An antibody Fv against a Lachnospiraceae DNA-binding protein

The starting design is an antibody Fv that sits with both chains against a patch of helix, strand and loop on its target, a DNA-binding protein from Lachnospiraceae.

Target: MTMSKCIDIRTGEKYMLTIKEASVYFGIGIKQLRRMAENNDGSYSLKFGNRFMICRPRFEMYLNDLMSKETTFTENDQEE

Starting design: VH: EVQLVESGGGVVQPGRSLRLSCAASEFTFSSYAMHWVRQAPGKGLEWVALIGADGNNKYYADSVKGRFTISRDNSKNTLYLQMNSLRAEDTAVYYCARSIYSPDGLLSGMDVWGQGTTVTVSS VL: EIVMTQSPAFMSATPGDKVNISCKASQDIYKFLNWYQQKPGEAAIFIIQEASNLQPGISPRFSGSGYGTDFTLTINNIESEDAAYYFCLQNLSMRWTFGGGTKVEIK

Predicted starting complex, target first:
Amino acid sequence: MTMSKCIDIRTGEKYMLTIKEASVYFGIGIKQLRRMAENNDGSYSLKFGNRFMICRPRFEMYLNDLMSKETTFTENDQEE
Amino acid sequence: EVQLVESGGGVVQPGRSLRLSCAASEFTFSSYAMHWVRQAPGKGLEWVALIGADGNNKYYADSVKGRFTISRDNSKNTLYLQMNSLRAEDTAVYYCARSIYSPDGLLSGMDVWGQGTTVTVSS
Amino acid sequence: EIVMTQSPAFMSATPGDKVNISCKASQDIYKFLNWYQQKPGEAAIFIIQEASNLQPGISPRFSGSGYGTDFTLTINNIESEDAAYYFCLQNLSMRWTFGGGTKVEIK
Repeated sequence: MTMSKCIDIRTGEKYMLTIKEASVYFGIGIKQLRRMAENNDGSYSLKFGNRFMICRPRFEMYLNDLMSKETTFTENDQEE
Repeated sequence: EVQLVESGGGVVQPGRSLRLSCAASEFTFSSYAMHWVRQAPGKGLEWVALIGADGNNKYYADSVKGRFTISRDNSKNTLYLQMNSLRAEDTAVYYCARSIYSPDGLLSGMDVWGQGTTVTVSS
Repeated sequence: EIVMTQSPAFMSATPGDKVNISCKASQDIYKFLNWYQQKPGEAAIFIIQEASNLQPGISPRFSGSGYGTDFTLTINNIESEDAAYYFCLQNLSMRWTFGGGTKVEIK
């Protein structure tokens, strides 16, 4: 077992997805995925040239966290 | 050499608040995500919180969510941890740490740690 | 929450030994596994990135292996300076979790 990154396999088995592949895989619109990819800091996506790539396993975890409603309870601070 | 120096620790009563600071130097602070990690006396390491380089993305351990707030001021090269509603279980040495990125550009490990600041919560 | 289970919790080794420390994840974490060394009274030191990549400045006596759920830190030709706690860390999720640690003593 030698590979540290995705090899050429089917989309559901890929480690890193293009925005188009992620749109098909996750059922999320291309525009929304591009906005999400622009607004994170290496957590589940990166920008390479003019392209975004989505780390499939991390994005799965990110979506699971959103579905748990934990994000609605983290915005009770006010910056002074 | 890259340096991180924590401050703001002390002895406080349960239910009180405390704010920790971490001063960064010798690197471009605004380019790196940052973490807080704590270690209770005689215990292992516990990850506490993560903040993205521009301050927009924040993540917390379940044990502190709703009580602690991570923040940063990139103009002052400083990371903060606001700790509210402190409990005895929050007694620990608190470390700040710089995140590094994998060759693919994904958040990976914590390569530089400060020496820590001690928080003791006791009645 | 992704739970990281380390074993053994404690071991005693003789200089020159080969030591293996196990870290098991509660789910597939792919390569998102790091190793840290912590000596008493000090902050942790980053030793292995992404399961197997040795950090600059770390002795080549250290190596890491594994993918998915089972990971191993190996210390070849162990020396007295290697006495420390060793922690694995997963970062597949953005809620990072450490293993419970392994204390290594050198006789």

Numbering is sequential along each chain. In CDR-H3, heavy L106 lies against target L46 and C55, while the backbone of heavy L107 hydrogen-bonds to target G42 and R58. CDR-H2 reaches target N39 and D41. Light L92 rests on the target helix bearing P57, R58 and M61, with CDR-L1 alongside, extending to target Y15. All structures here are modelled, and every outcome is a prediction drawn from them rather than a measurement.

1. Heavy G52L + light M94Q ranks better than the start and becomes the running best. In CDR-H2, the glycine only grazed target D41, whereas leucine supplies a side chain that lies against target N40 and S43. In CDR-L3, glutamine trades methionine's contacts with target S43 and R58 for target Y62. Either new contact could account for the gain.

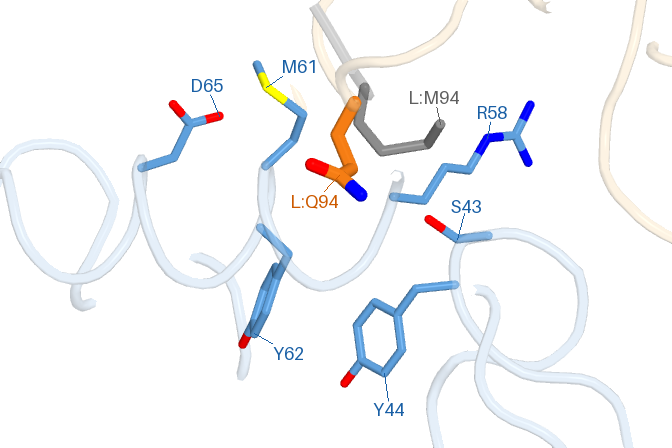
Light M94Q, with the old side chain gray, the new one orange, and target residues including S43, R58 and Y62 blue. The close-ups each come from a single predicted structure, whose polar contacts are dashed; some don't hold up in repeat predictions, and the text doesn't count them.

2. Heavy L106P + light Y30D ranks far worse. The CDR-H3 leucine sat among target Y15, L46 and C55, and the CDR-L1 tyrosine covered target P57; the mutant has no reliable placement. Proline constrains the backbone and aspartate brings charge to a nonpolar contact, so either could be responsible.

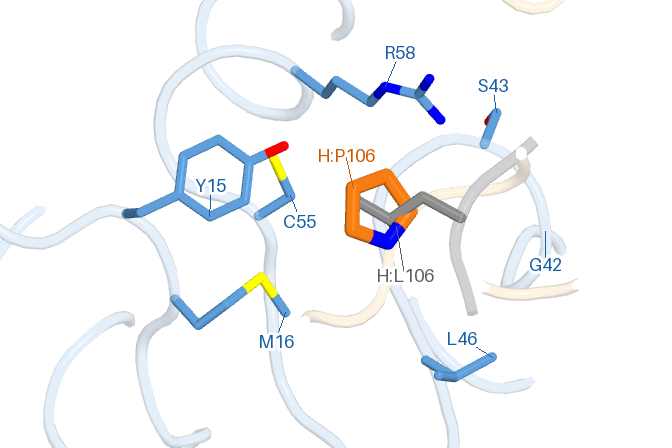
Heavy L106P beside target Y15, L46 and C55.

3. Light Y30F alone is predicted to be harmless but no improvement, and is not kept. Phenylalanine holds target P57 and adds target Y15, suggesting that the hydroxyl is dispensable. Elsewhere, light F32 and Q94 gain contacts while heavy L52 loses its own.

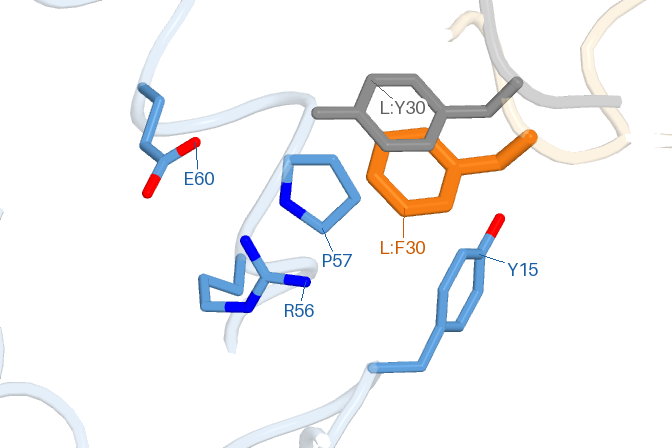
Light Y30F near target Y15 and P57.

4. With light Y30F + light L92E, computed binding drops sharply. The CDR-L3 leucine lay across target P57, R58 and M61, and now no convincing pose emerges. Since light Y30F was neutral alone, glutamate is the likely cause, presumably because a carboxylate is costly to bury against proline and methionine, even with an arginine nearby.

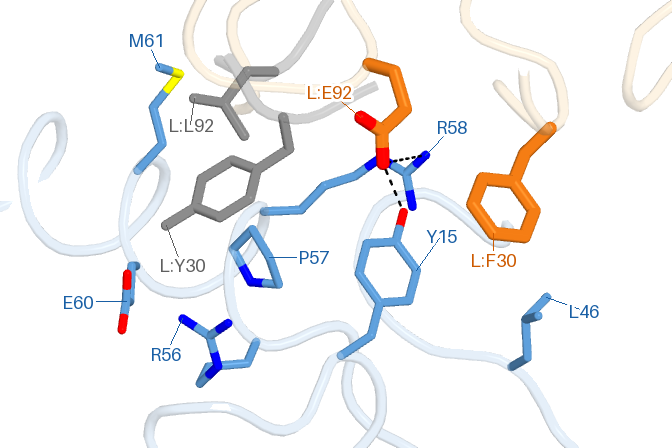
Light L92E and Y30F with target Y15, P57, R58 and M61.

5. Heavy S108Y is computed to be strongly unfavorable. Neither side chain at this CDR-H3 position touches the target consistently, yet the pose shifts. Heavy L52 leaves target N40 and S43, and heavy N57 loses its hydrogen bond to target N39. New contacts, such as heavy D104 with target L46, do not compensate. The bulky ring may act indirectly by reshaping the loop.

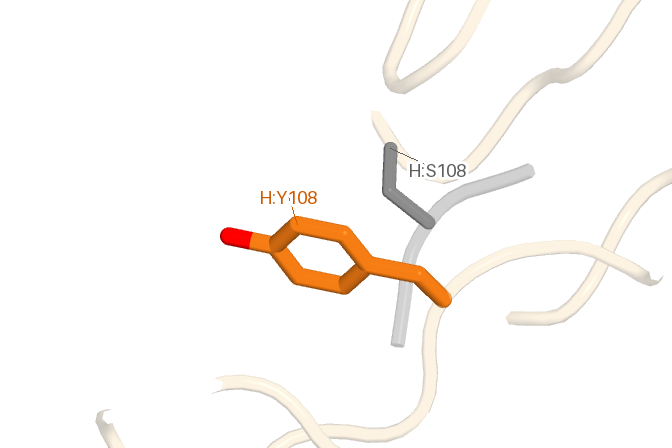
Heavy S108Y, with no target residue close enough to draw.

6. Heavy L106F + light Q94M is expected to hurt. Phenylalanine keeps target L46 and C55 but exchanges target Y15 for M16 and R58. The restored methionine gives up target Y62 for S43. The ring may fit less well than leucine, but this mutant also undoes a change from mutant 1, so the effects cannot be separated.

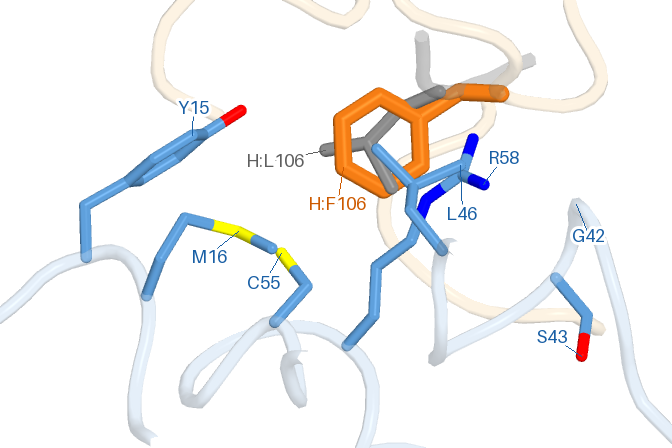
Heavy L106F among target M16, L46, C55 and R58.

7. Heavy K58N + heavy G105I ranks worse than the running best. In CDR-H2, asparagine loses lysine's marginal contact with target E79. In CDR-H3, isoleucine brushes target N40 and S43 where glycine brushed target G42 and L46. The Fv shifts, and heavy L52, N57 and Y59 lose contacts with target N39 or N40. Perhaps the loop needs glycine's flexibility, though neither change is tested alone.

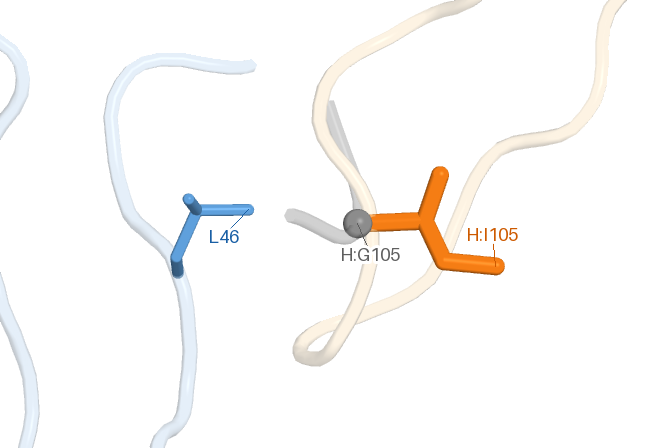
Heavy G105I near target L46, with the old binder laid onto the new pose.

8. Heavy L106Y + light Y30S is predicted to be very harmful. Leucine's fit against target Y15, L46 and C55 and the ring on target P57 are altered together, and the complex cannot be modelled with confidence. Tyrosine may be too large or polar for the first site, or serine too small for the second.

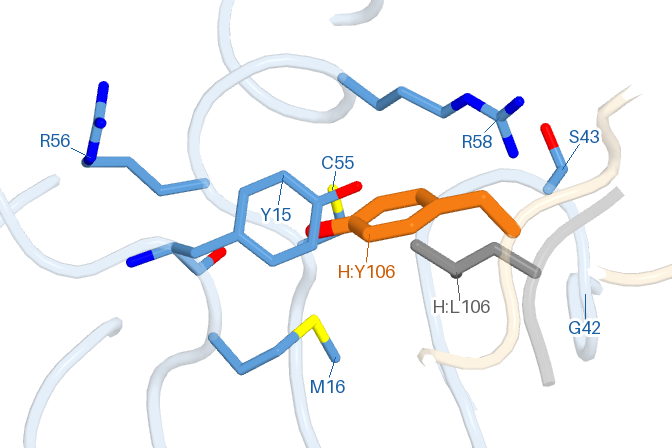
Heavy L106Y laid onto the earlier design's pose, near target Y15, C55 and R58.

9. Light L92S by itself sends computed binding far down. With the leucine gone from target P57, R58 and M61, the Fv finds no dependable pose. Serine is uncharged, so losing the hydrophobic side chain appears sufficient to unsettle the interface.

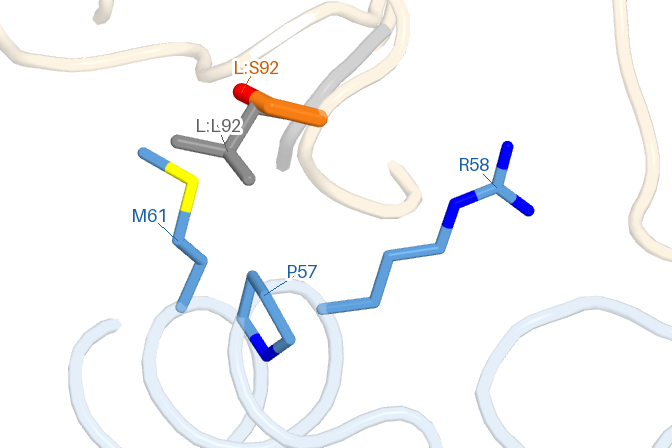
Light L92S facing target P57, R58 and M61.

10. Heavy D104M + light L92D ranks far worse. The CDR-H3 aspartate only skimmed target Y15 and L46, whereas the leucine was seated on the target helix, and the mutant's placement is uncertain. A short, charged side chain at light 92 could explain this, in line with mutants 4 and 9, leaving the methionine's effect unknown.

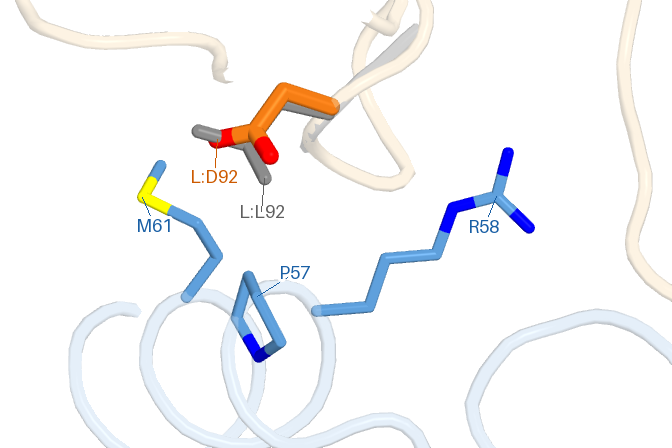
Light L92D laid onto the earlier design's pose, beside target P57, R58 and M61.

11. Heavy L52Y + light L92W is expected to hurt badly. Large aromatics replace the leucine on target N40 and S43 and the leucine on the target helix, and no trustworthy pose results. Tryptophan is hydrophobic, so shape may matter too at light 92, although the tyrosine could equally crowd its own site.

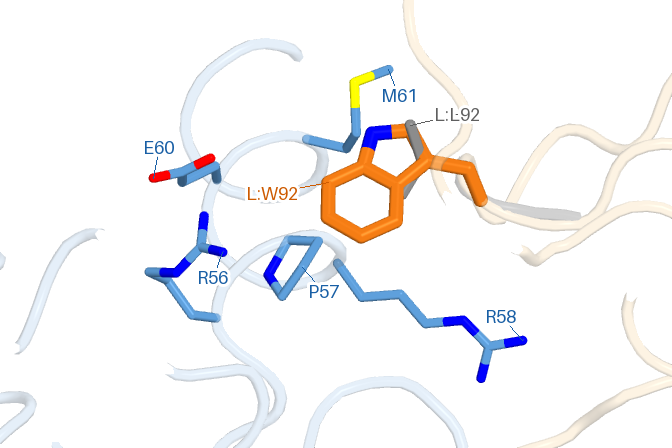
Light L92W laid onto the earlier design's pose, near target P57, R58 and M61.

12. For heavy Y59F + heavy Y101D, computed binding falls steeply. The first change removes the CDR-H2 hydroxyl that hydrogen-bonded to target N40; the second puts a charge in CDR-H3 where a ring lightly touched target G42. Without a settled pose, the contacts cannot say which matters more.

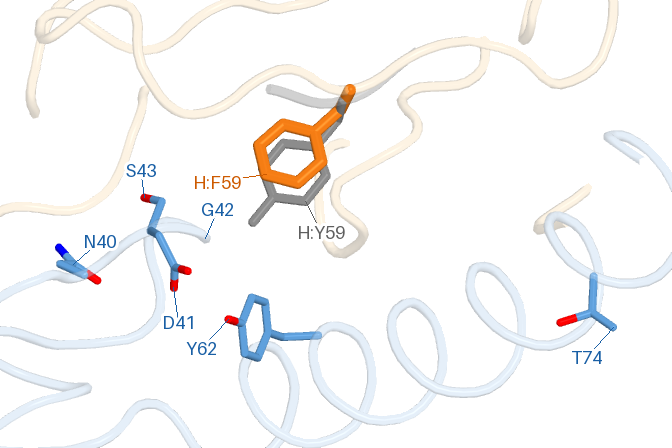
Heavy Y59F near target N40, S43 and Y62.

13. Heavy L107I is predicted to be helpful and joins the running best. Isoleucine preserves the backbone hydrogen bonds to target G42 and R58 and still lies against G42, but loses the contact with target S43. The contacts do not explain the gain; possibly the beta-branched side chain steadies this stretch of CDR-H3.

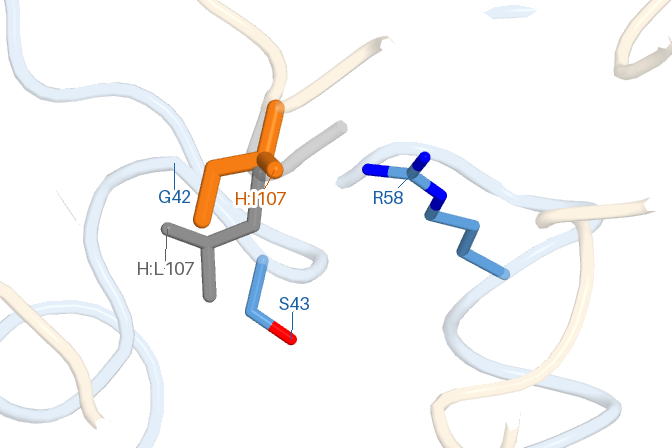
Heavy L107I with target G42, S43 and R58.

14. Light K31R ranks about level with the new running best and is set aside. Arginine keeps the positive charge in CDR-L1 but only grazes target Y15, where lysine rested against it. Light F32 gains target P57 as heavy Y59 loses target Y62, apparently an even exchange.

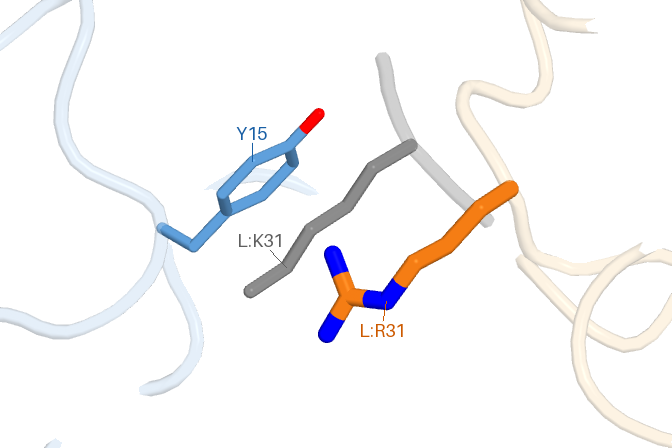
Light K31R beside target Y15.

15. Heavy I107D + light Y30R is computed to be highly unfavorable. Both changes put charge where uncharged side chains lay, against target G42 and P57 respectively, and the Fv can no longer be placed reliably. Stripping water from either charged group would plausibly be costly.

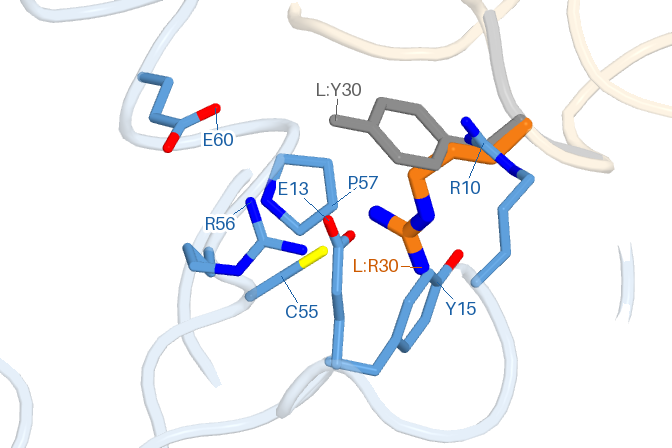
Light Y30R laid onto the earlier design's pose, near target Y15, R56 and P57.

16. Heavy Y59F + light Y30H leaves computed binding essentially unchanged and is not carried forward. Phenylalanine loses the hydrogen bond to target N40 and the contact with target Y62, settling on target S43. Histidine keeps target P57 and adds target Y15. Opposing effects could cancel, but the tolerance of heavy Y59F here points to heavy Y101D as the likelier problem in mutant 12.

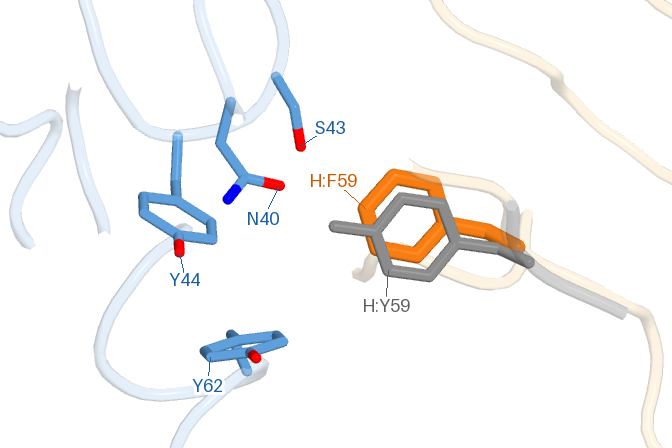
Heavy Y59F with target N40, S43, Y44 and Y62.

17. Heavy I107P + light L92W ranks far worse. Proline has no amide hydrogen to donate, and the backbone hydrogen bonds from heavy 107 to target G42 and R58 disappear. The Fv adopts a different pose, with tryptophan against target S43, R58 and Y62 and away from target P57 and M61. Either disruption could be enough.

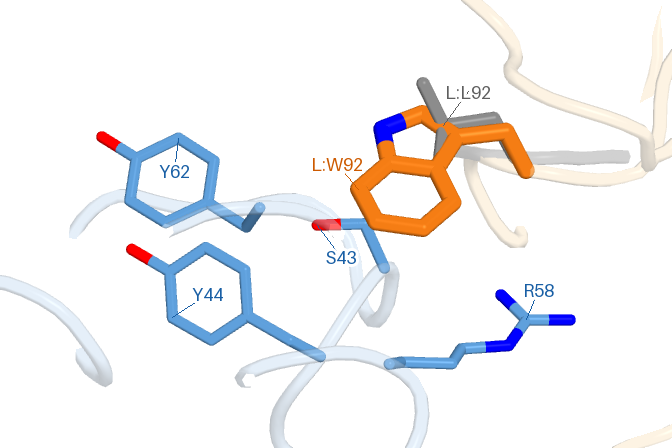
Light L92W near target S43, R58 and Y62, with the old binder laid onto the new pose.

18. With light Y30H + light L33F, computed binding goes up, and both changes are kept. Histidine rests on target P57 as tyrosine did, and neither residue at light 33 makes lasting target contact. Neighboring light F32 gains target C55, while heavy Y59 loses target Y62. The new phenylalanine may adjust CDR-L1 from within, but neither change is isolated.

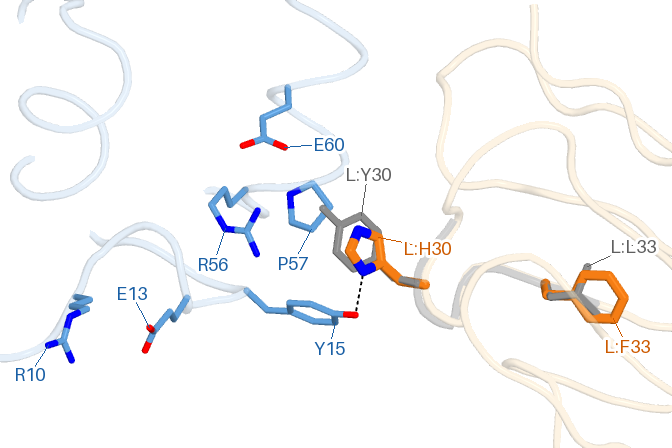
Light Y30H and L33F, with target Y15, R56, P57 and E60.

Mutant 18 is the best design overall and ranks far better than the start, with moderate confidence in its predicted interface. It carries heavy G52L + heavy L107I + light Y30H + light L33F + light M94Q.

Final design: VH: EVQLVESGGGVVQPGRSLRLSCAASEFTFSSYAMHWVRQAPGKGLEWVALILADGNNKYYADSVKGRFTISRDNSKNTLYLQMNSLRAEDTAVYYCARSIYSPDGLISGMDVWGQGTTVTVSS VL: EIVMTQSPAFMSATPGDKVNISCKASQDIHKFFNWYQQKPGEAAIFIIQEASNLQPGISPRFSGSGYGTDFTLTINNIESEDAAYYFCLQNLSQRWTFGGGTKVEIK

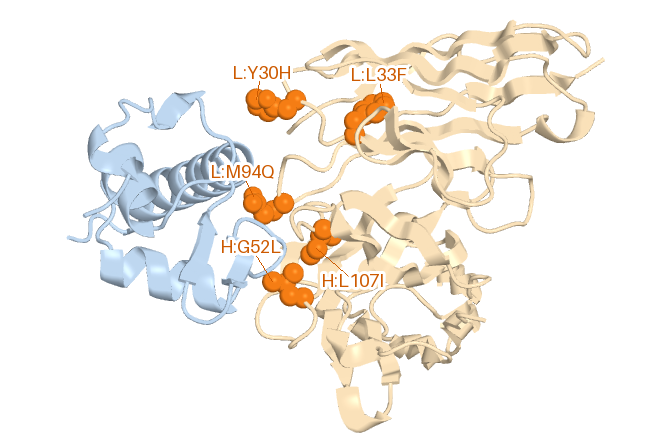
The final complex, with the target pale blue, the binder pale orange and side chains that differ from the start as orange spheres.

The predictions favor a binder that surrounds target R58 with medium-sized hydrophobic side chains and backbone hydrogen bonds. The clearest preference is leucine at light 92, against target P57, R58 and M61. Heavy 107 favors isoleucine, with its backbone free to bond to target G42 and R58. Leucine is the safest choice at heavy 106, on target L46 and C55, though its replacements all came with other changes. At light 30, tyrosine, phenylalanine or histidine can supply a ring against target P57, next to light F32.

Around this core, the predictions favor heavy L52 on target N40 and S43 together with light Q94 on target Y62. In the final model, heavy N57 and Y59 also hydrogen-bond to target N40, and light R95 forms a salt bridge with target D65, although it and heavy K65 lie near the like charge of target K69. The changes to avoid are small polar or acidic residues at light 92 and a bulky ring at heavy 108. On the weaker evidence of paired changes, the predictions also disfavor proline at heavy 106 or 107, charge at heavy 101, heavy 107 or light 30, and large aromatics in place of the interface leucines.